Designing a minibinder for a Knr4/Smi1-like protein

An exposed isoleucine sits on a helix of the target, a greasy spot on a surface rich in glutamates. The target is a Knr4/Smi1-like domain-containing protein from Bacillota, and the design facing it is a 68-residue minibinder.

Target sequence: MRYLSEIIGLLNNDRIPMNPCTNEDLTQVKEAIGDNELPEAYIEFLKIMGRGTEHTFLRGHSCFMDELLILNEGGQELLEENEFSKKLNENDFVFWMSQGCMFCFFKLDEGDNPPIYFYSESTDQDDFYKIADSFTEFLLAMYTKDKDVFKKKN

Starting binder: MNKDYELEITDLPPVNGIPYIRVRVKYEGFKVAVQYFNKDKLDDEDVKEKMRDFLETAEEVIEELKKQ

Predicted complex (target, then binder):
Amino acid sequence: MRYLSEIIGLLNNDRIPMNPCTNEDLTQVKEAIGDNELPEAYIEFLKIMGRGTEHTFLRGHSCFMDELLILNEGGQELLEENEFSKKLNENDFVFWMSQGCMFCFFKLDEGDNPPIYFYSESTDQDDFYKIADSFTEFLLAMYTKDKDVFKKKN
Amino acid sequence: MNKDYELEITDLPPVNGIPYIRVRVKYEGFKVAVQYFNKDKLDDEDVKEKMRDFLETAEEVIEELKKQ
Repeated sequence: MRYLSEIIGLLNNDRIPMNPCTNEDLTQVKEAIGDNELPEAYIEFLKIMGRGTEHTFLRGHSCFMDELLILNEGGQELLEENEFSKKLNENDFVFWMSQGCMFCFFKLDEGDNPPIYFYSESTDQDDFYKIADSFTEFLLAMYTKDKDVFKKKN
Repeated sequence: MNKDYELEITDLPPVNGIPYIRVRVKYEGFKVAVQYFNKDKLDDEDVKEKMRDFLETAEEVIEELKKQ
């Protein structure tokens, strides 16, 4: 793993199970983006945990293969429902959605470990904004948030 | 627990051959939560647990709204 070694080390240390996408899953994701190519960091994510973590890491979020391929349409629908001034385009890949009220995406032409952009229906901004400098940083931030939530729940 | 919300379940046109359903939780006319599920996988234990987590989270949001 070139990009995800640190997050994988943390998850293994916590003994969190990781279920990989199959080769057929990867083919379906690649077919969904036409002539574009997936960022290598995201391919690593799919190959190691793309089918989930058995309700541990990223629990409660829509970011695994069972929901992944509908997320762009889900994001478009949310933007339309909220009459947001911007739309997703063919280079925008929605990889994470939460409760149908917010989503994250990266742009397929911004490198192998791309910045992560965010939309929330409660936003007071007229544009998407960058929530992480890279996909790796996004995953590490989510890992930190999950640890804090577990501490608060007893 | 009292269930004072509505579920709206919609069959969606297939995406890349996958038949999704959209599940919306509505409370007093407001959309509270939305999640998508692969219709062909609803009997999988992991999918059932995901549905339960989704509903529990939506119920927590509703309980917070009732305090206002």

All interfaces here are computer models, and the effects on binding are predicted from them rather than measured.

The isoleucine is target Ile70, initially covered by binder Leu12, Val15, Tyr20 and Tyr36. Each mutant is made from the incumbent, the best binder design so far, and compared with it. Mutations carry forward only when a mutant becomes the incumbent.

What does Q35G+Y36K do to the binder's third strand? Prediction: the mutant is expected to be a much weaker binder. Binder Gln35 hydrogen-bonds to target Glu67, while Tyr36 lies against target Ile70 and Gly74 and hydrogen-bonds to Glu77. The mutant cannot be placed reliably. Losing these side chains could explain that, as could glycine loosening the strand.

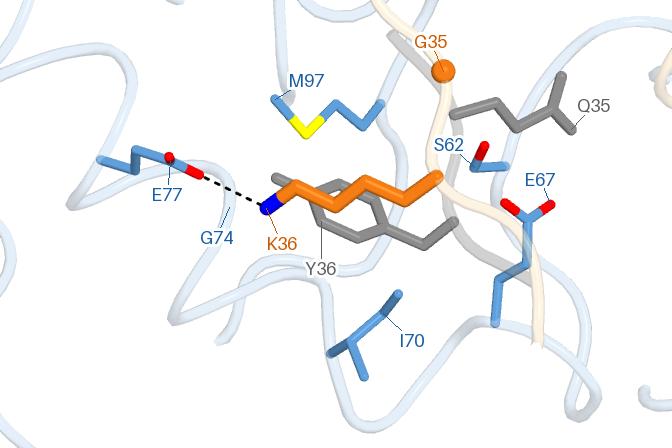
Q35G+Y36K near target Glu67, Ile70, Gly74 and Glu77, with old side chains gray, new ones orange and target residues blue. Here and below, any dashes link polar atoms that lie close in one sampled model; the text counts only contacts that most of the models share.

How does E49Q, in the binder's helix, fare? Prediction: it is expected to be a comparable binder. Glutamate and glutamine both rest against target His55, so the charge seems dispensable here.

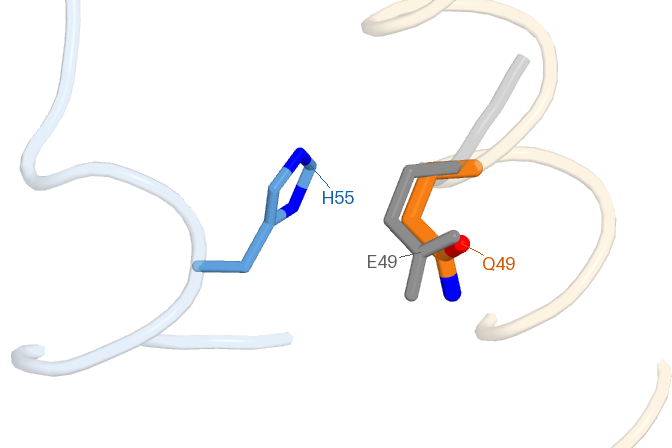
E49Q beside target His55.

What about D46S, a turn away? Prediction: binding is expected to stay about the same. Aspartate and serine each only graze target His55, leaving little to gain or lose.

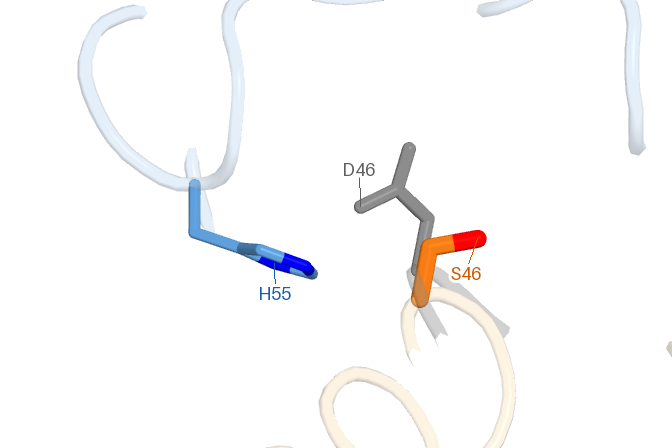
D46S beside target His55.

What happens with Y36A alone? Prediction: a much weaker binder is expected. Alanine lacks both the ring that covers target Ile70 and Gly74 and the hydroxyl that reaches Glu77, and no dependable bound arrangement emerges. This single mutation shows that binder Tyr36 matters in the models, without separating ring from hydroxyl.

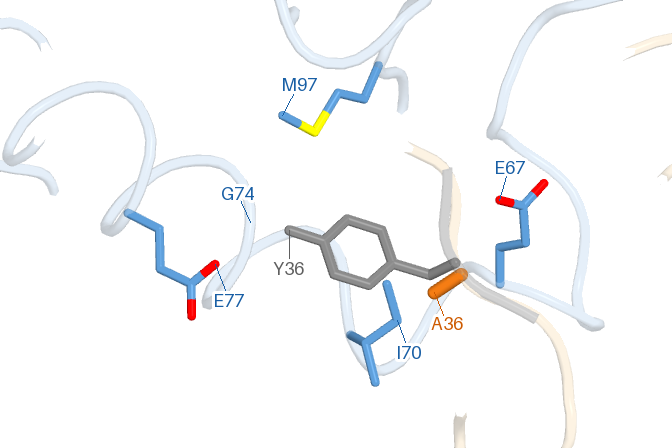
Y36A near target Ile70, Gly74 and Glu77.

Where does N16I+Y20I lead? Prediction: this is expected to be a much weaker binder. Asn16, in a binder loop, touches target Leu69, and Tyr20, on the second strand, touches target Ile70. The mutant's placement is uncertain. Hydrophobic character alone apparently does not satisfy this patch, though either mutation could be responsible.

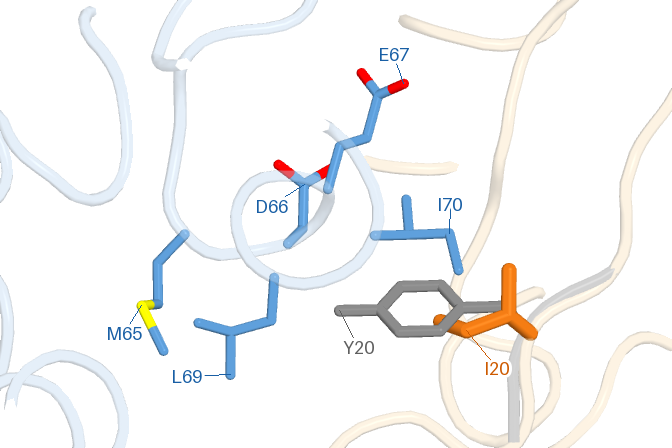
Y20I, laid onto the earlier design's pose, near target Glu67, Leu69 and Ile70.

What is the effect of V32S+F54Q? Prediction: the pair is expected to make a weaker binder. Binder Val32, on the third strand, has no lasting target contact, while Phe54, on the helix, leans on target Gln99. The mutant has no trustworthy pose. Making both positions polar may disturb the binder's own packing as well as the interface.

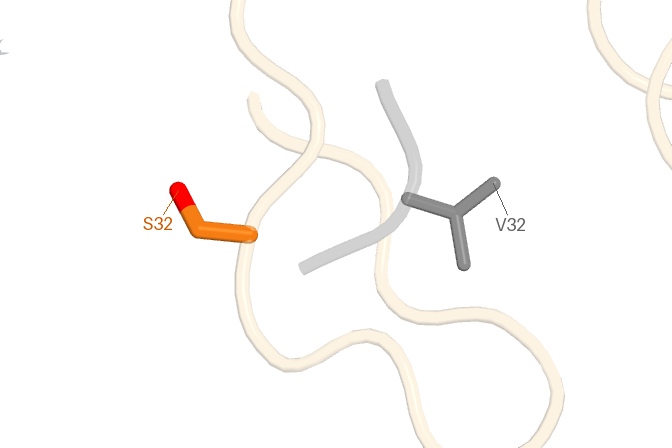
V32S, laid onto the earlier design's pose, with no target residue close enough to draw.

How does K31N+K50N compare? Prediction: it is expected to be a weaker binder. Binder Lys31, on the third strand, forms salt bridges with target Glu81 and Glu121, and Lys50, on the helix, with target Asp66 and Glu67. Where the asparagines settle is unclear, but short, neutral side chains cannot replace those charge pairs, which plausibly explains the loss.

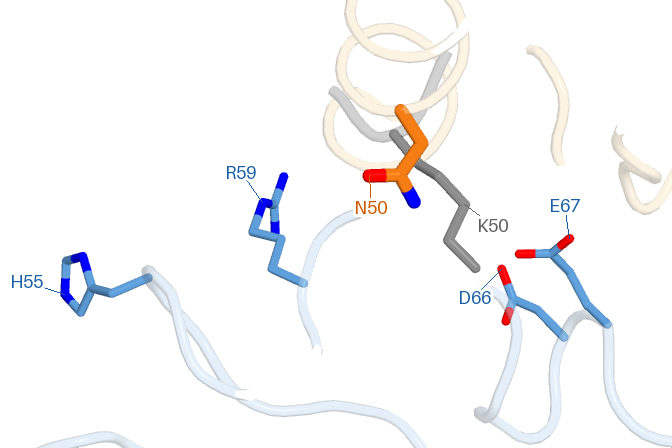
K50N near target His55, Arg59, Asp66 and Glu67.

What comes of Y20F+Y36A? Prediction: the mutant is expected to be a much weaker binder. Both binder tyrosines contact target Ile70 in the incumbent, whereas the mutant finds no convincing fit. Y36A alone is already very costly, so this says little about phenylalanine at position 20.

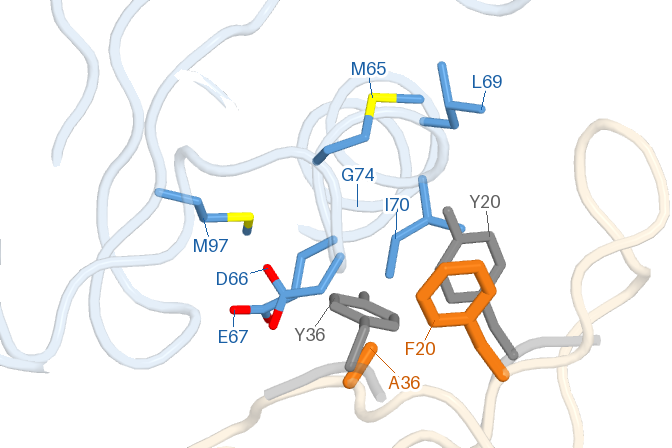
Y20F+Y36A near target Leu69, Ile70 and Gly74.

And Y20F+Q35R? Prediction: this is expected to be a much stronger binder, and it becomes the incumbent. Binder Phe20 touches target Leu69 as well as Ile70. Where Gln35 hydrogen-bonded to target Glu67, Arg35 forms a salt bridge with it and hydrogen-bonds to target Ser62 and the His61 backbone. Elsewhere, binder Asp46 gains a hydrogen bond to target His55, though it also nears the like-charged Asp66, and binder Lys50 settles against His55.

A nonpolar ring suits the hydrophobic patch, and arginine brings charge, reach and hydrogen-bond donors to an acidic loop. Because they arrive together, neither gets sole credit.

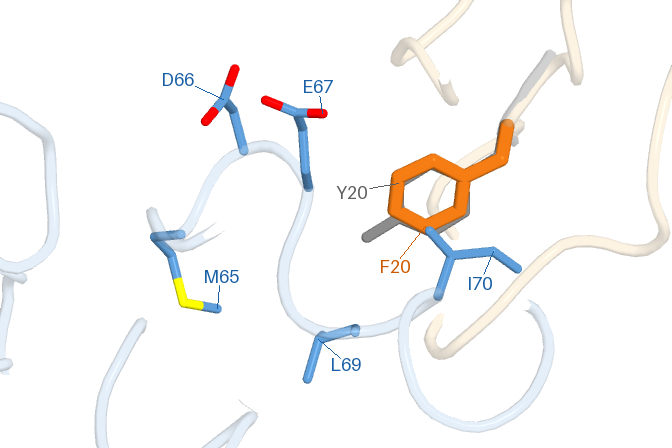
Y20F near target Glu67, Leu69 and Ile70.

What does F20V+A58Y do? Prediction: a much weaker binder is expected. Binder Val20 keeps target Ile70 but loses Leu69. On the helix, Ala58 only brushes target Gln99, and tyrosine there finds no steady partner. The binder loop also rearranges its contacts, with Leu12 leaving target Ile70. Poorer coverage of the patch and extra bulk at position 58 may both contribute.

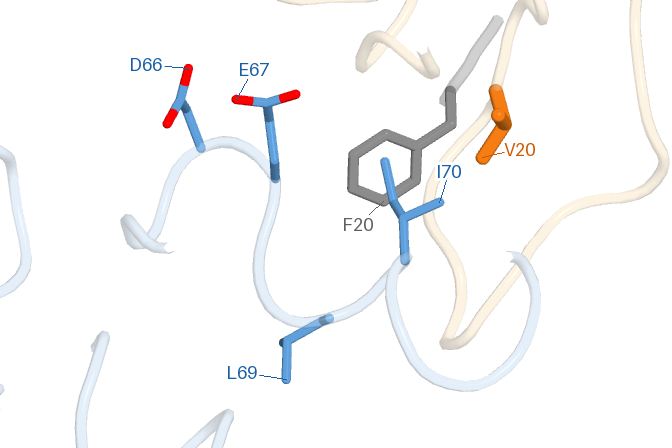
F20V near target Leu69 and Ile70.

How does F20K fare? Prediction: it is expected to be a much weaker binder. The ring against target Leu69 and Ile70 is gone, and the complex cannot be modelled with confidence. Although target Asp66 and Glu67 are nearby, this position appears to need nonpolar packing more than positive charge.

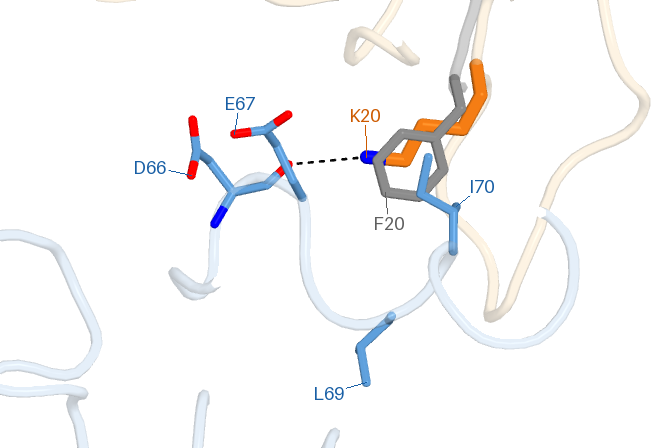
F20K near target Asp66, Glu67, Leu69 and Ile70.

What about R35W? Prediction: this mutant is expected to be a much weaker binder. Tryptophan lies against target Gly60 and His61 but gives up arginine's hydrogen bonds and its salt bridge to Glu67. Binder Arg22 and Arg24 also lose contacts with target Glu77. Bulk seems a poor substitute for the polar network.

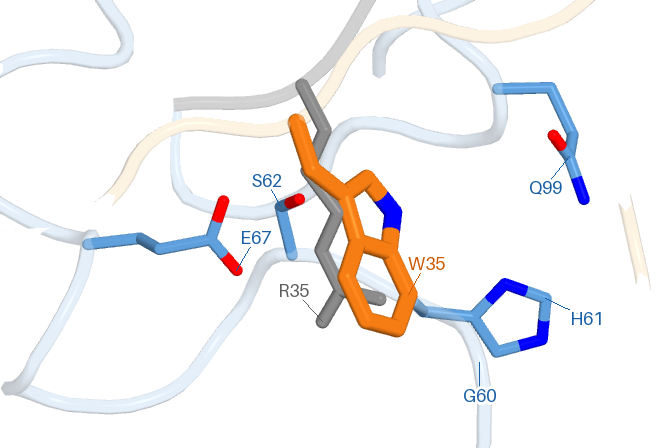
R35W near target Gly60, His61, Ser62 and Glu67.

What follows from A58L? Prediction: a weaker binder is expected. Alanine skims target Gln99, and leucine makes no consistent target contact, so local contacts do not explain the result. The cost may be indirect: despite some new contacts elsewhere, binder Val34 loses its backbone hydrogen bond to target Gln99, and binder Arg24 its salt bridge to target Glu77.

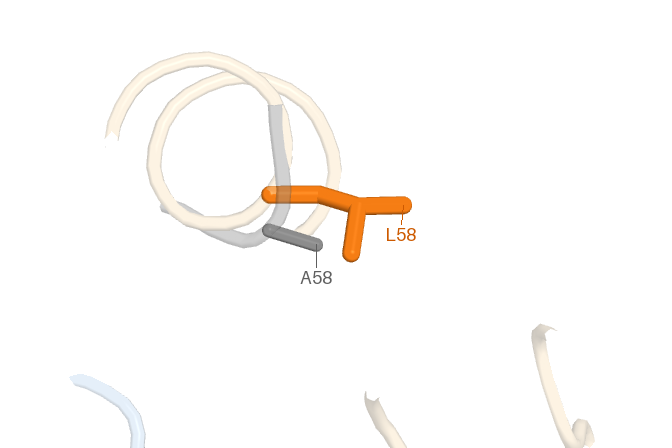
A58L, with the old binder laid onto the new pose and no target residue close enough to draw.

How does V34G+F54L compare? Prediction: it is expected to be a similar binder, and the incumbent stays. Binder Val34 pairs its backbone with target Gln99 and Gly100, which Gly34 merely grazes. Binder Leu54 loses phenylalanine's contacts with Gln99. New contacts, including a salt bridge from binder Arg22 to target Glu81, may compensate, but others vanish, and the tolerance is not fully explained.

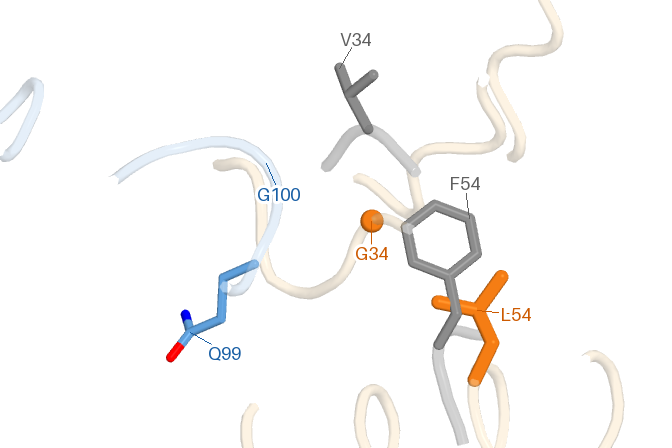
V34G+F54L near target Gln99 and Gly100.

What happens with V15A+K31L? Prediction: the result is expected to be a much weaker binder. Binder Val15 sits against target Leu69, which alanine hardly reaches. Binder Leu31 cannot form lysine's salt bridges to target Glu81 and Glu121. Either loss could drive the decline.

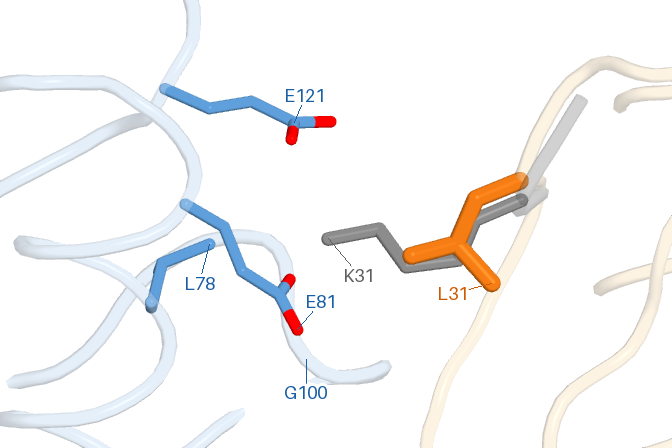
K31L near target Leu78, Glu81 and Glu121.

What does N16Q do in the binder loop? Prediction: it is expected to be a stronger binder, and it becomes the incumbent. Asn16 touches target Leu69 and hydrogen-bonds to the backbone of target Gln28. Gln16 gives up the Leu69 contact but keeps that bond, adds packing and further hydrogen bonding with Gln28, and hydrogen-bonds to target Glu31. The extra methylene probably helps the amide reach along this target helix.

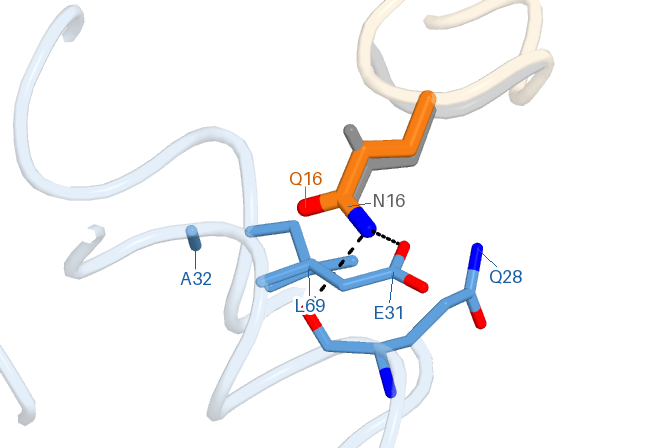
N16Q near target Gln28, Glu31, Ala32 and Leu69.

The best design overall carries N16Q+Y20F+Q35R and is expected to be a much stronger binder than the start, with a confidently modelled interface.

Final binder: MNKDYELEITDLPPVQGIPFIRVRVKYEGFKVAVRYFNKDKLDDEDVKEKMRDFLETAEEVIEELKKQ

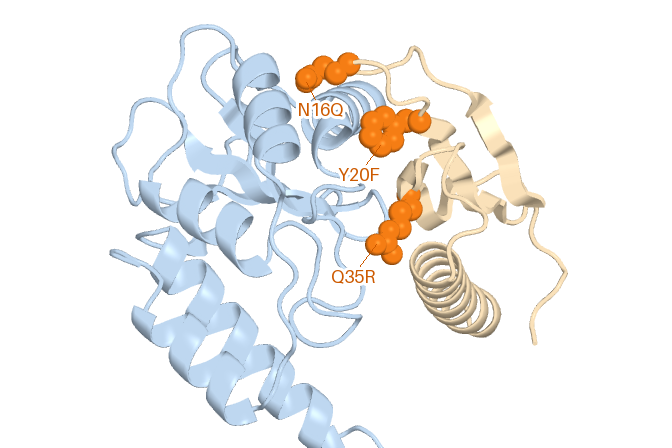
The final complex, with the target pale blue, the binder pale orange and the side chains of N16Q+Y20F+Q35R as orange spheres.

The predictions favor an aromatic center surrounded by polar and positive side chains. Over target Leu69, Ile70 and Gly74, they favor binder Phe20 and Tyr36, with Leu12 and Val15 alongside. Around that patch, they favor binder Arg35 for target His61, Ser62 and Glu67, and binder Gln16 for target Gln28 and Glu31. Binder Arg22, Arg24, Lys31 and Lys50 meet the target's acidic residues, although none is tested alone.

The models tolerate D46S and E49Q in the starting design, and V34G+F54L later on. They argue against small or charged replacements for the rings at binder positions 20 and 36, tryptophan at 35, bulky side chains at 58, and combinations that strip away the interface lysines.